User: What chemical problem does this site pose for a nanobody?

Expert: The target, an antitoxin Xre/MbcA/ParS-like toxin-binding domain-containing protein from a gammaproteobacterium, presents helices and loops that mix charged, polar and greasy side chains. A binder has to cover the greasy parts while replacing the water it strips from the polar ones. Every structure and outcome here is computed, with no binding measurements behind it.

User: The target sequence is: MLHTNNALINNRQSALTEAERKQQTQLIMQLFAHWRLNYKQQAIVLGLSANTETSIYLYKCGKRYLPEYRDIQDRIKHLLTIHKYLRRAYSSNKELAYRWIVTPNTDFNLCSPFDVIDQEGHMGLVKIRHYLEANQFT

The starting nanobody, numbered sequentially along its chain, is: QVQLQESGGGLVQAGGSLRLSCVASGRNARILDAVWFRQAPGKERKFVAAINDSGTKYAESVKGRFTISRDNAKNTVHLQMNSLKPEDTAVYYCHSKLYNSKKPYWGKGTQVTVSS

Co-folded model of the target and the binder:
């Protein structure tokens, strides 16, 4: 079960400690495993080049932490927030929460949320987060 | 009050056909879009087909066999299921966004059982 650390989501001005970097990397790789994204899809969501399979493997096995530069850190925050909203929205059905990102969505012209991110990049990820915020229901 | 009601399920032999319906009722309960999901015994609920004003989309496992359609005059969405297989056995759920609602609604589901 993935549990987000609110400090990782809400920590806007502080550099991450090594322990926080390790936890962040572990959480994101676990999230991608739950979403069942392949390495190419993981790179796309993180804004990495399509040829970063070795880097993704190193993140997965704990030998390297996710980069600290602003773009990827902002994407990581969006991803963890998206996960939080999905688990809230689908609290009784984690498979729907985990597969939402690749499921065709009528509000996205029958594209999946992943397709929106692939087509629109970082702004696509922001769009997905805002969509979930606006459609939060308990 | 707004309700979604699925119907048309039942027992059918492999290779047969069924037509599912999802009807919205209630004041201003006009269907805008719909998604069919199914939940096989012991499994999680999975996407089957979707429809909106832009078109339709299908899960790979049902493409070519199932057809989703919308009848606006009857405020109904249909799922025509042809060439049914035992693997299609599941409870089928309608999940629909209605004209004057900000949130989608779930139906209660209809059982489809395909015997070999």
């Amino acid at each position: 079960m993935l549990h987000t650390n609110n400090a990782l989501i809400n920590n806007r001005q502080s550099a991450l400690t090594e322990a926080e970097r390790k936890q962040q990397t572990q959480l994101i790789m676990q999230l991608f495993a739950h979403w069942r994204l392949n390495y190419k899809q993981q790179a796309i969501v993180l804004g990495l080049s399509a040829n970063t399979e070795t880097s993704i493997y190193l993140y997965k096995c704990g030998k390297r932490y996710l980069p600290e530069y602003r773009d990827i850190q902002d994407r990581i925050k969006h991803l963890l927030t998206i996960h939080k909203y999905l688990r809230r929205a689908y609290s009784s059905n984690k498979e729907l929460a985990y597969r939402w990102i690749v499921t065709p969505n009528t509000d996205f012209n029958l594209c999946s949320p992943f397709d929106v991110i692939d087509q629109e990049g970082h702004m696509g990820l922001v769009k997905i987060r805002h969509y979930l915020e606006a459609n939060q229901f308990t | 009050q707004v309700q979604l009601q699925e119907s048309g399920g039942g027992l059918v032999q492999a290779g047969g056909s069924l037509r599912l319906s999802c009807v919205a009722s209630g004041r201003n309960a006009r269907i805008l879009d719909a998604v069919w999901f199914r939940q096989a015994p012991g499994k999680e609920r999975k996407f089957v087909a979707a429809i909106n004003d832009s078109g339709t989309k299908y899960a790979e496992s049902v493409k070519g066999r199932f057809t989703i359609s919308r009848d606006n005059a009857k405020n109904t969405v249909h799922l025509q299921m042809n060439s049914l297989k035992p693997e299609d056995t599941a409870v089928y759920y309608c999940h629909s966004k209605l004209y004057n609602s900000k949130k989608p609604y779930w139906g209660k589901g209809t059982q489809v059982t395909v015997s070999s």

What does L to R at position 32 do?

Expert: Predicted binding is much stronger, and this design becomes the incumbent. In CDR1, L32 has no stable contact, whereas R32 forms a salt bridge with target D107. That acid lies near the binder's own D33, so a positive charge plausibly eases their repulsion too. Binder K97 also gains a hydrogen bond to target Y131.

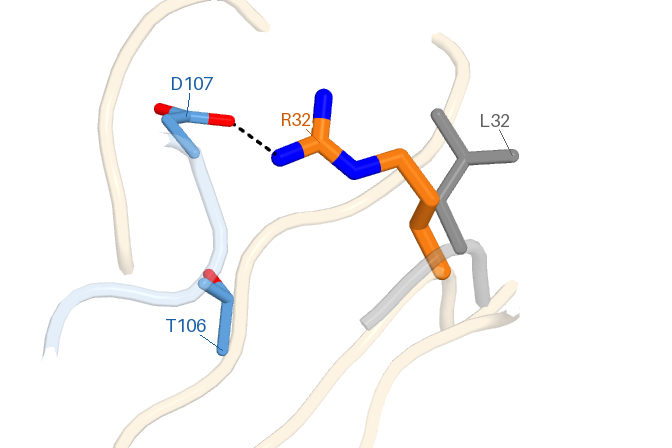
L to R at position 32 beside target T106 and D107, with the old side chain gray, the new one orange and target residues blue. The close-ups each come from a single predicted structure, whose polar contacts are dashed; the text goes by what most predictions agree on, which may be fewer bonds.

User: What about K to R at position 103, in CDR3?

Expert: It is predicted to be tolerated, and the incumbent stays. The charge is conserved, and neither side chain holds a lasting contact with the target.

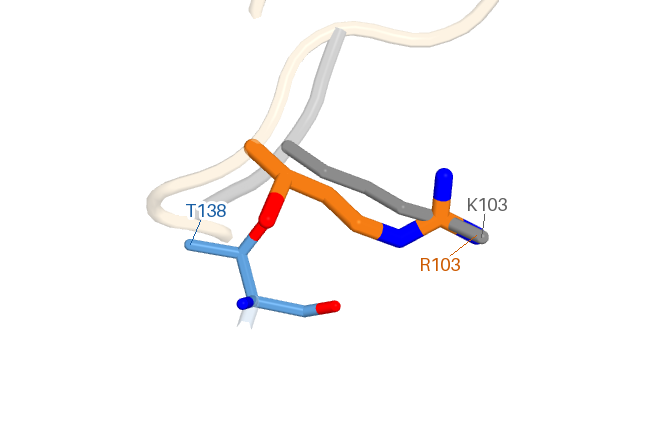
K to R at position 103, with target T138.

User: And P to E at position 104?

Expert: The score is essentially level, so the mutation is not kept. This CDR3 proline rests against target F137, while glutamate hydrogen-bonds to target Y90 instead. The polar gain may simply offset the nonpolar loss.

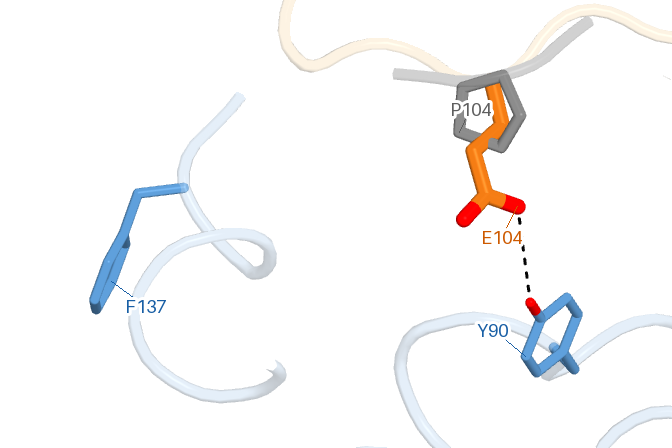
P to E at position 104, with target Y90 and F137.

User: How does S to R at position 54 fare?

Expert: Predicted binding hardly changes, and serine stays. In CDR2, S54 hydrogen-bonds to target N109, which arginine only grazes. Binder E44 also loses contact with target R99. Neither interaction seems essential.

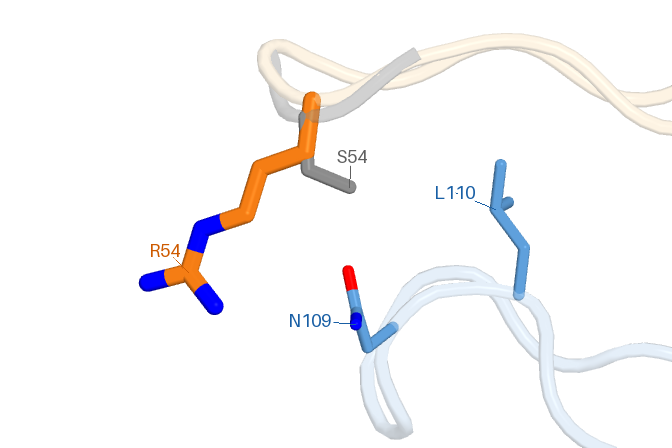
S to R at position 54, with target N109 and L110.

User: What happens with L to I at position 98?

Expert: This mutation is predicted to be tolerated, leaving the incumbent in place. Neither isomer at this CDR3 position engages the target consistently.

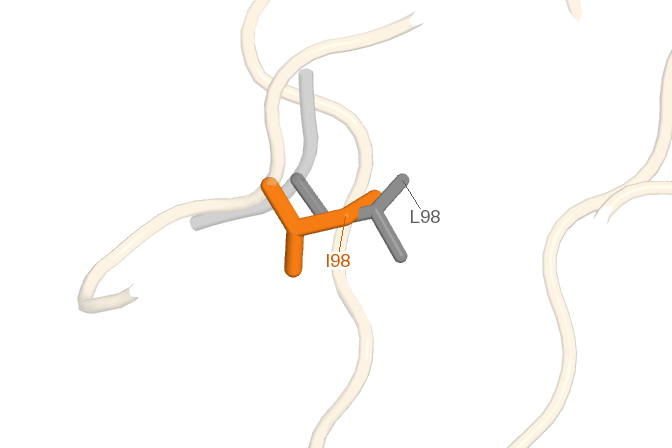
L to I at position 98, with no target residue near enough to draw.

User: And N to M at position 52?

Expert: The design is superior by the score and takes over as incumbent. In CDR2, methionine gives up asparagine's hydrogen bond to the backbone of target T106 but still lies against T106 and L110. The binder shifts: its F47 and A50 now meet L110 and its F37 meets target P104, while its E44 and R45 lose contacts with the helix bearing E95, L96 and R99. Better nonpolar coverage of L110 is a likely explanation, though the whole rearrangement may contribute.

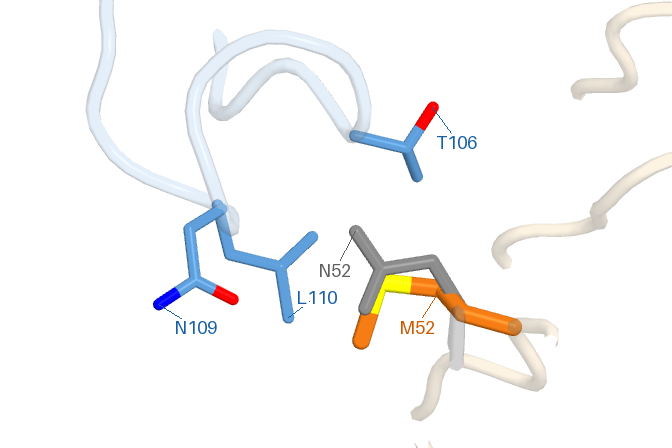
N to M at position 52, with target T106, N109 and L110.

User: What about four CDR3 mutations together: Y to R at position 99, S to L at 101, K to R at 103 and P to E at 104?

Expert: The combination is predicted to be advantageous and becomes the incumbent. Positions 99 and 101 have no persistent contact before or after. In the shifted pose, K103 hydrogen-bonds to the backbone of target A89 and touches F137, whereas R103 lies against target Q136. E104 keeps proline's contact with F137 and adds hydrogen bonds to target Y90 and W100, both good donors for a carboxylate. Binder K97 loses its bond to Y131.

No single mutation can take the credit. Those at 103 and 104 are each neutral alone, though in the earlier pose.

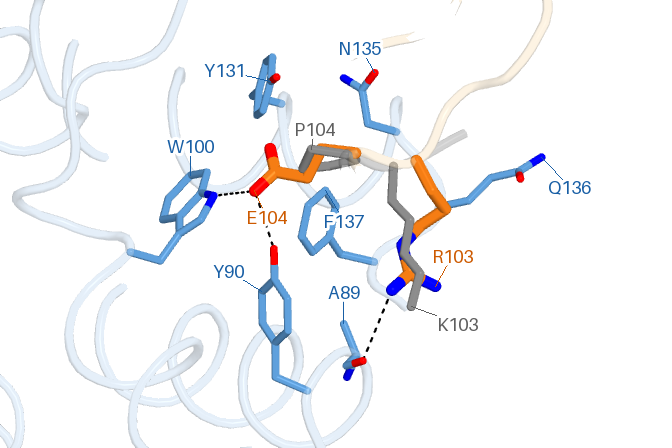
P to E at position 104 and K to R at position 103, with target residues including Y90, W100, Q136 and F137.

User: What does D to Y at position 33 do?

Expert: Predicted binding is much weaker, so aspartate stays. In CDR1, D33 touches and hydrogen-bonds to target T106, and tyrosine keeps only the touch. Binder K97 also loses its hydrogen bonds to target N105 and T106, and new bonds from K97 and E104 to target Y131 evidently do not compensate. D33 may help hold K97 in position.

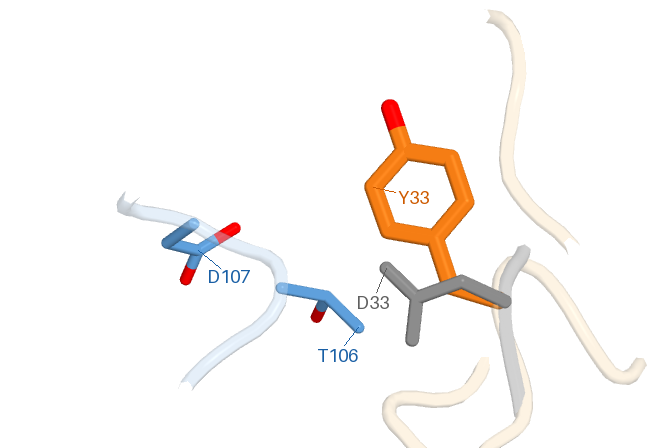
D to Y at position 33, with target T106 and D107.

User: How about A to L at position 50?

Expert: It is predicted to be severely damaging, and the incumbent holds. Both side chains at this CDR2 position touch target L110, but with leucine present, binder M52 no longer does. The extra bulk probably crowds its neighbour, and a new backbone hydrogen bond between binder R103 and target N135 does not make up for it.

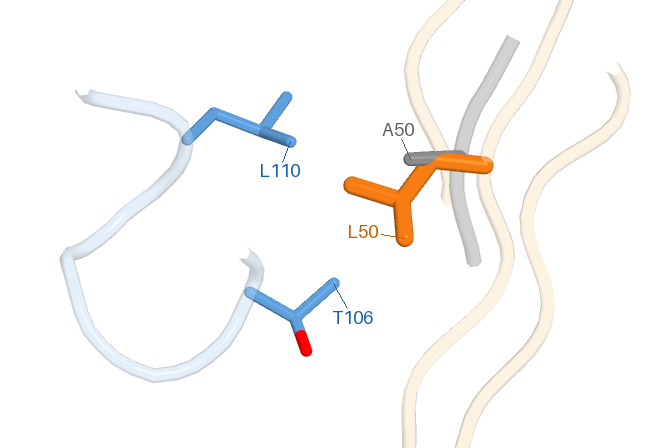
A to L at position 50, with target T106 and L110.

User: And K to I at position 97?

Expert: This design is far inferior by the score and is dropped. From CDR3, K97 makes a salt bridge with target D107 and hydrogen bonds to N105 and T106. Isoleucine still touches D107 but can do none of that polar chemistry. Further along, binder residues 102 to 104 lose contacts with target Q136 and F137, although E104 finds new hydrogen bonds.

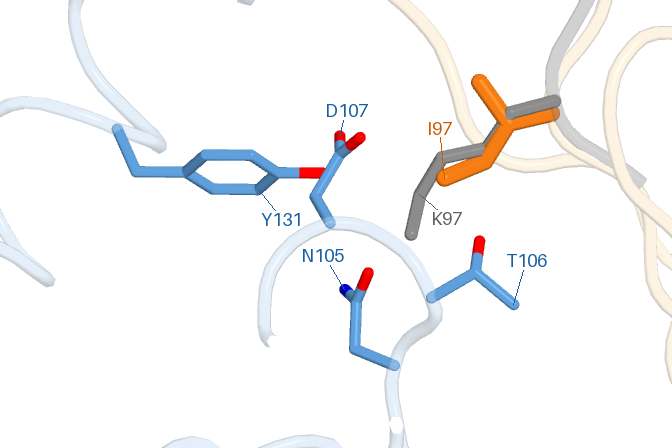
K to I at position 97, with target N105, T106, D107 and Y131.

User: What follows from D to G at position 33?

Expert: Predicted binding is far weaker, and the incumbent is unchanged. Glycine loses the hold on target T106, and binder K97 again loses its bonds to N105 and T106. Since both a large replacement and a tiny one disturb the same bonds, the carboxylate itself probably matters, despite the nearby acidic D107 of the target.

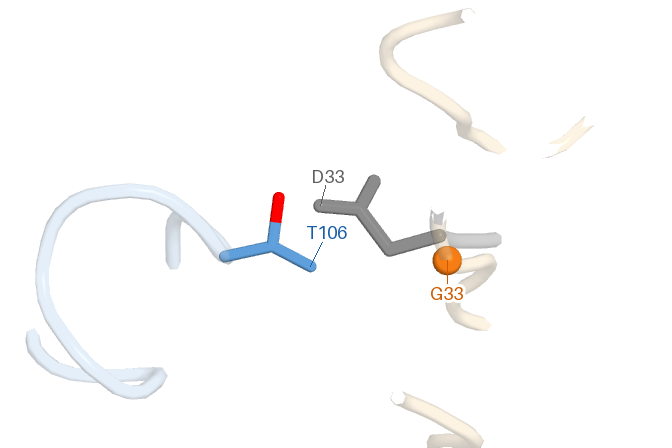
D to G at position 33, with target T106.

User: What about R to I at position 32?

Expert: The mutation is predicted to be damaging, so arginine remains. The salt bridge to target D107 disappears, and binder K102 and R103 let go of target Q136. Like the original leucine, isoleucine finds no stable partner, which suggests that this position rewards positive charge.

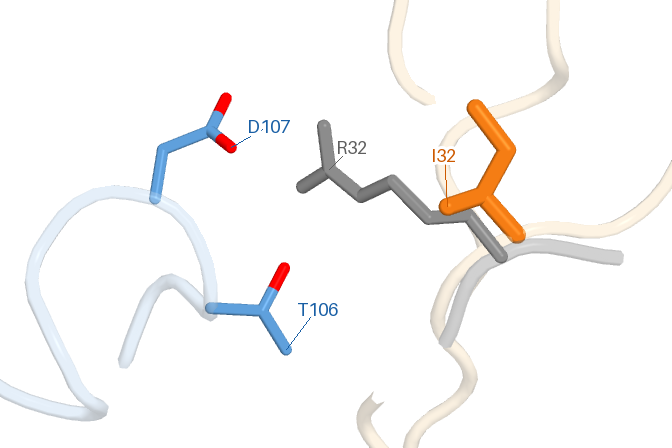
R to I at position 32, with target T106 and D107.

User: And E to F at position 104?

Expert: By the score it is inferior, and glutamate is retained. Phenylalanine gives up the hydrogen bonds to target Y90 and W100 and the contact with F137, settling against N105 and D107. Binder K97 loses its bonds to N105 and T106, so the ring may be intruding on that polar cluster.

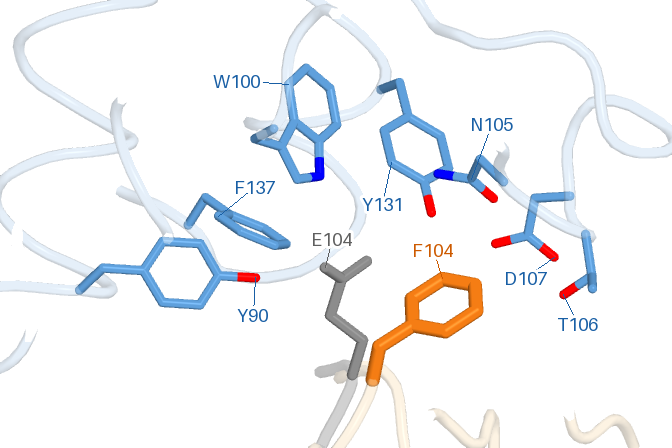
E to F at position 104, with target residues including Y90, W100, N105 and D107.

User: How does N to G at position 100 fare?

Expert: Predicted binding is about the same, and the incumbent stays. Neither residue at this CDR3 position keeps contact with the target, so removing the side chain seems to cost little.

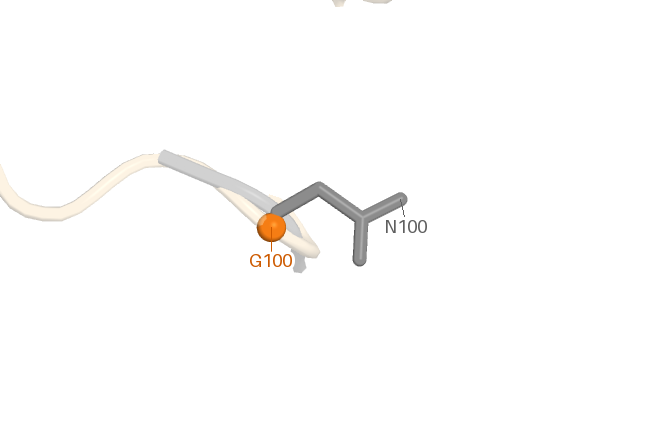
N to G at position 100, with no target residue within drawing range.

User: What does R to I at position 103 do?

Expert: It is predicted to be strongly damaging and is not adopted. Arginine lies along target Q136, whereas isoleucine turns to A89 and Y90. Binder K102 loses Q136 and E104 loses F137, though E104 gains hydrogen bonds. A short, branched side chain may reposition the loop in a way that lysine and arginine do not, but the contacts alone do not explain the size of the drop.

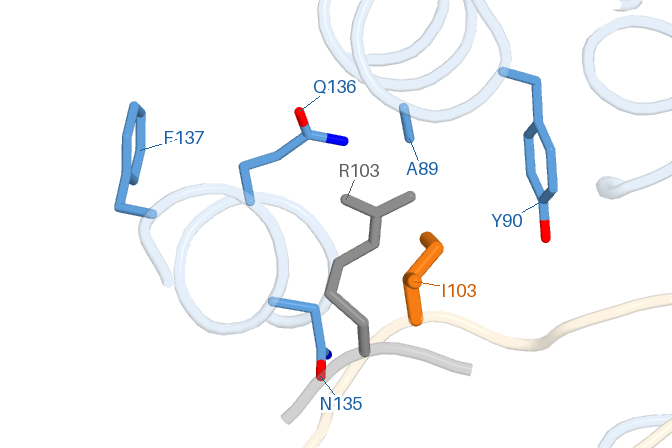
R to I at position 103, with target A89, Y90, N135, Q136 and F137.

User: And A to M at position 50?

Expert: Predicted binding is weaker, so alanine stays. As with leucine, the larger residue touches target L110 while binder M52 loses it. The penalty is smaller, perhaps because an unbranched chain adapts more easily.

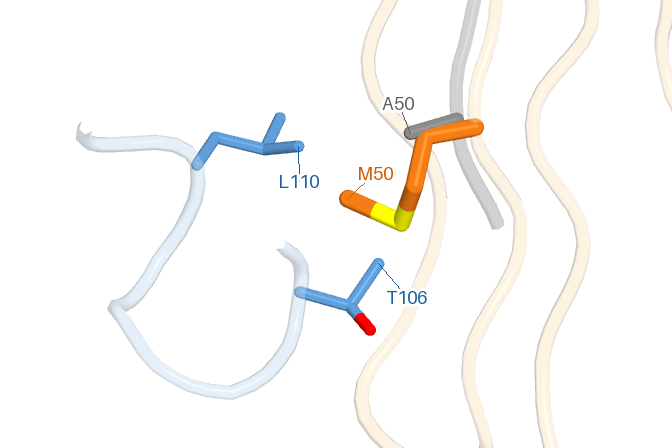
A to M at position 50, with target T106 and L110.

User: Which design is best overall?

Expert: The one from the four CDR3 mutations, which carries R32, M52, R99, L101, R103 and E104. It is far superior to the start by the score, and its interface is modelled with confidence.

Its sequence is: QVQLQESGGGLVQAGGSLRLSCVASGRNARIRDAVWFRQAPGKERKFVAAIMDSGTKYAESVKGRFTISRDNAKNTVHLQMNSLKPEDTAVYYCHSKLRNLKREYWGKGTQVTVSS

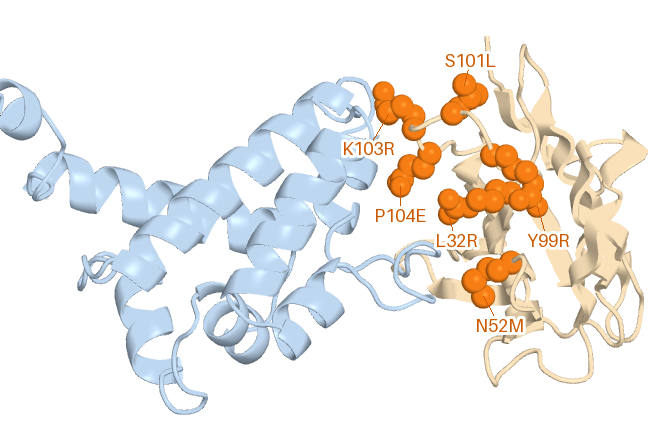
The final complex, with the target pale blue, the binder pale orange and side chains that differ from the start as orange spheres.

User: So what does this target want from a binder?

Expert: The predictions favor a polar grip on the target's N105 to D107 loop: positive side chains at binder positions 32 and 97 to pair with D107, and aspartate at 33 to bond with T106. Beside it, target L110 suits nonpolar cover from M52 and F47, with a small alanine at 50.

In CDR3, they favor a long, basic residue at 103 and, in the final pose, glutamate at 104 to accept hydrogen bonds from target Y90 and W100. The framework also takes part, with F37 against target T103 and P104, E44 paired with R36 and R99, and W106 against Y90 and L96, although no mutation tests those roles. Binder positions 54, 98 and 100 tolerate the substitutions tried.

The predictions argue against bulk at 50, removing the acid at 33, and swapping the charged residues at 32, 97, 103 or 104 for hydrophobic ones.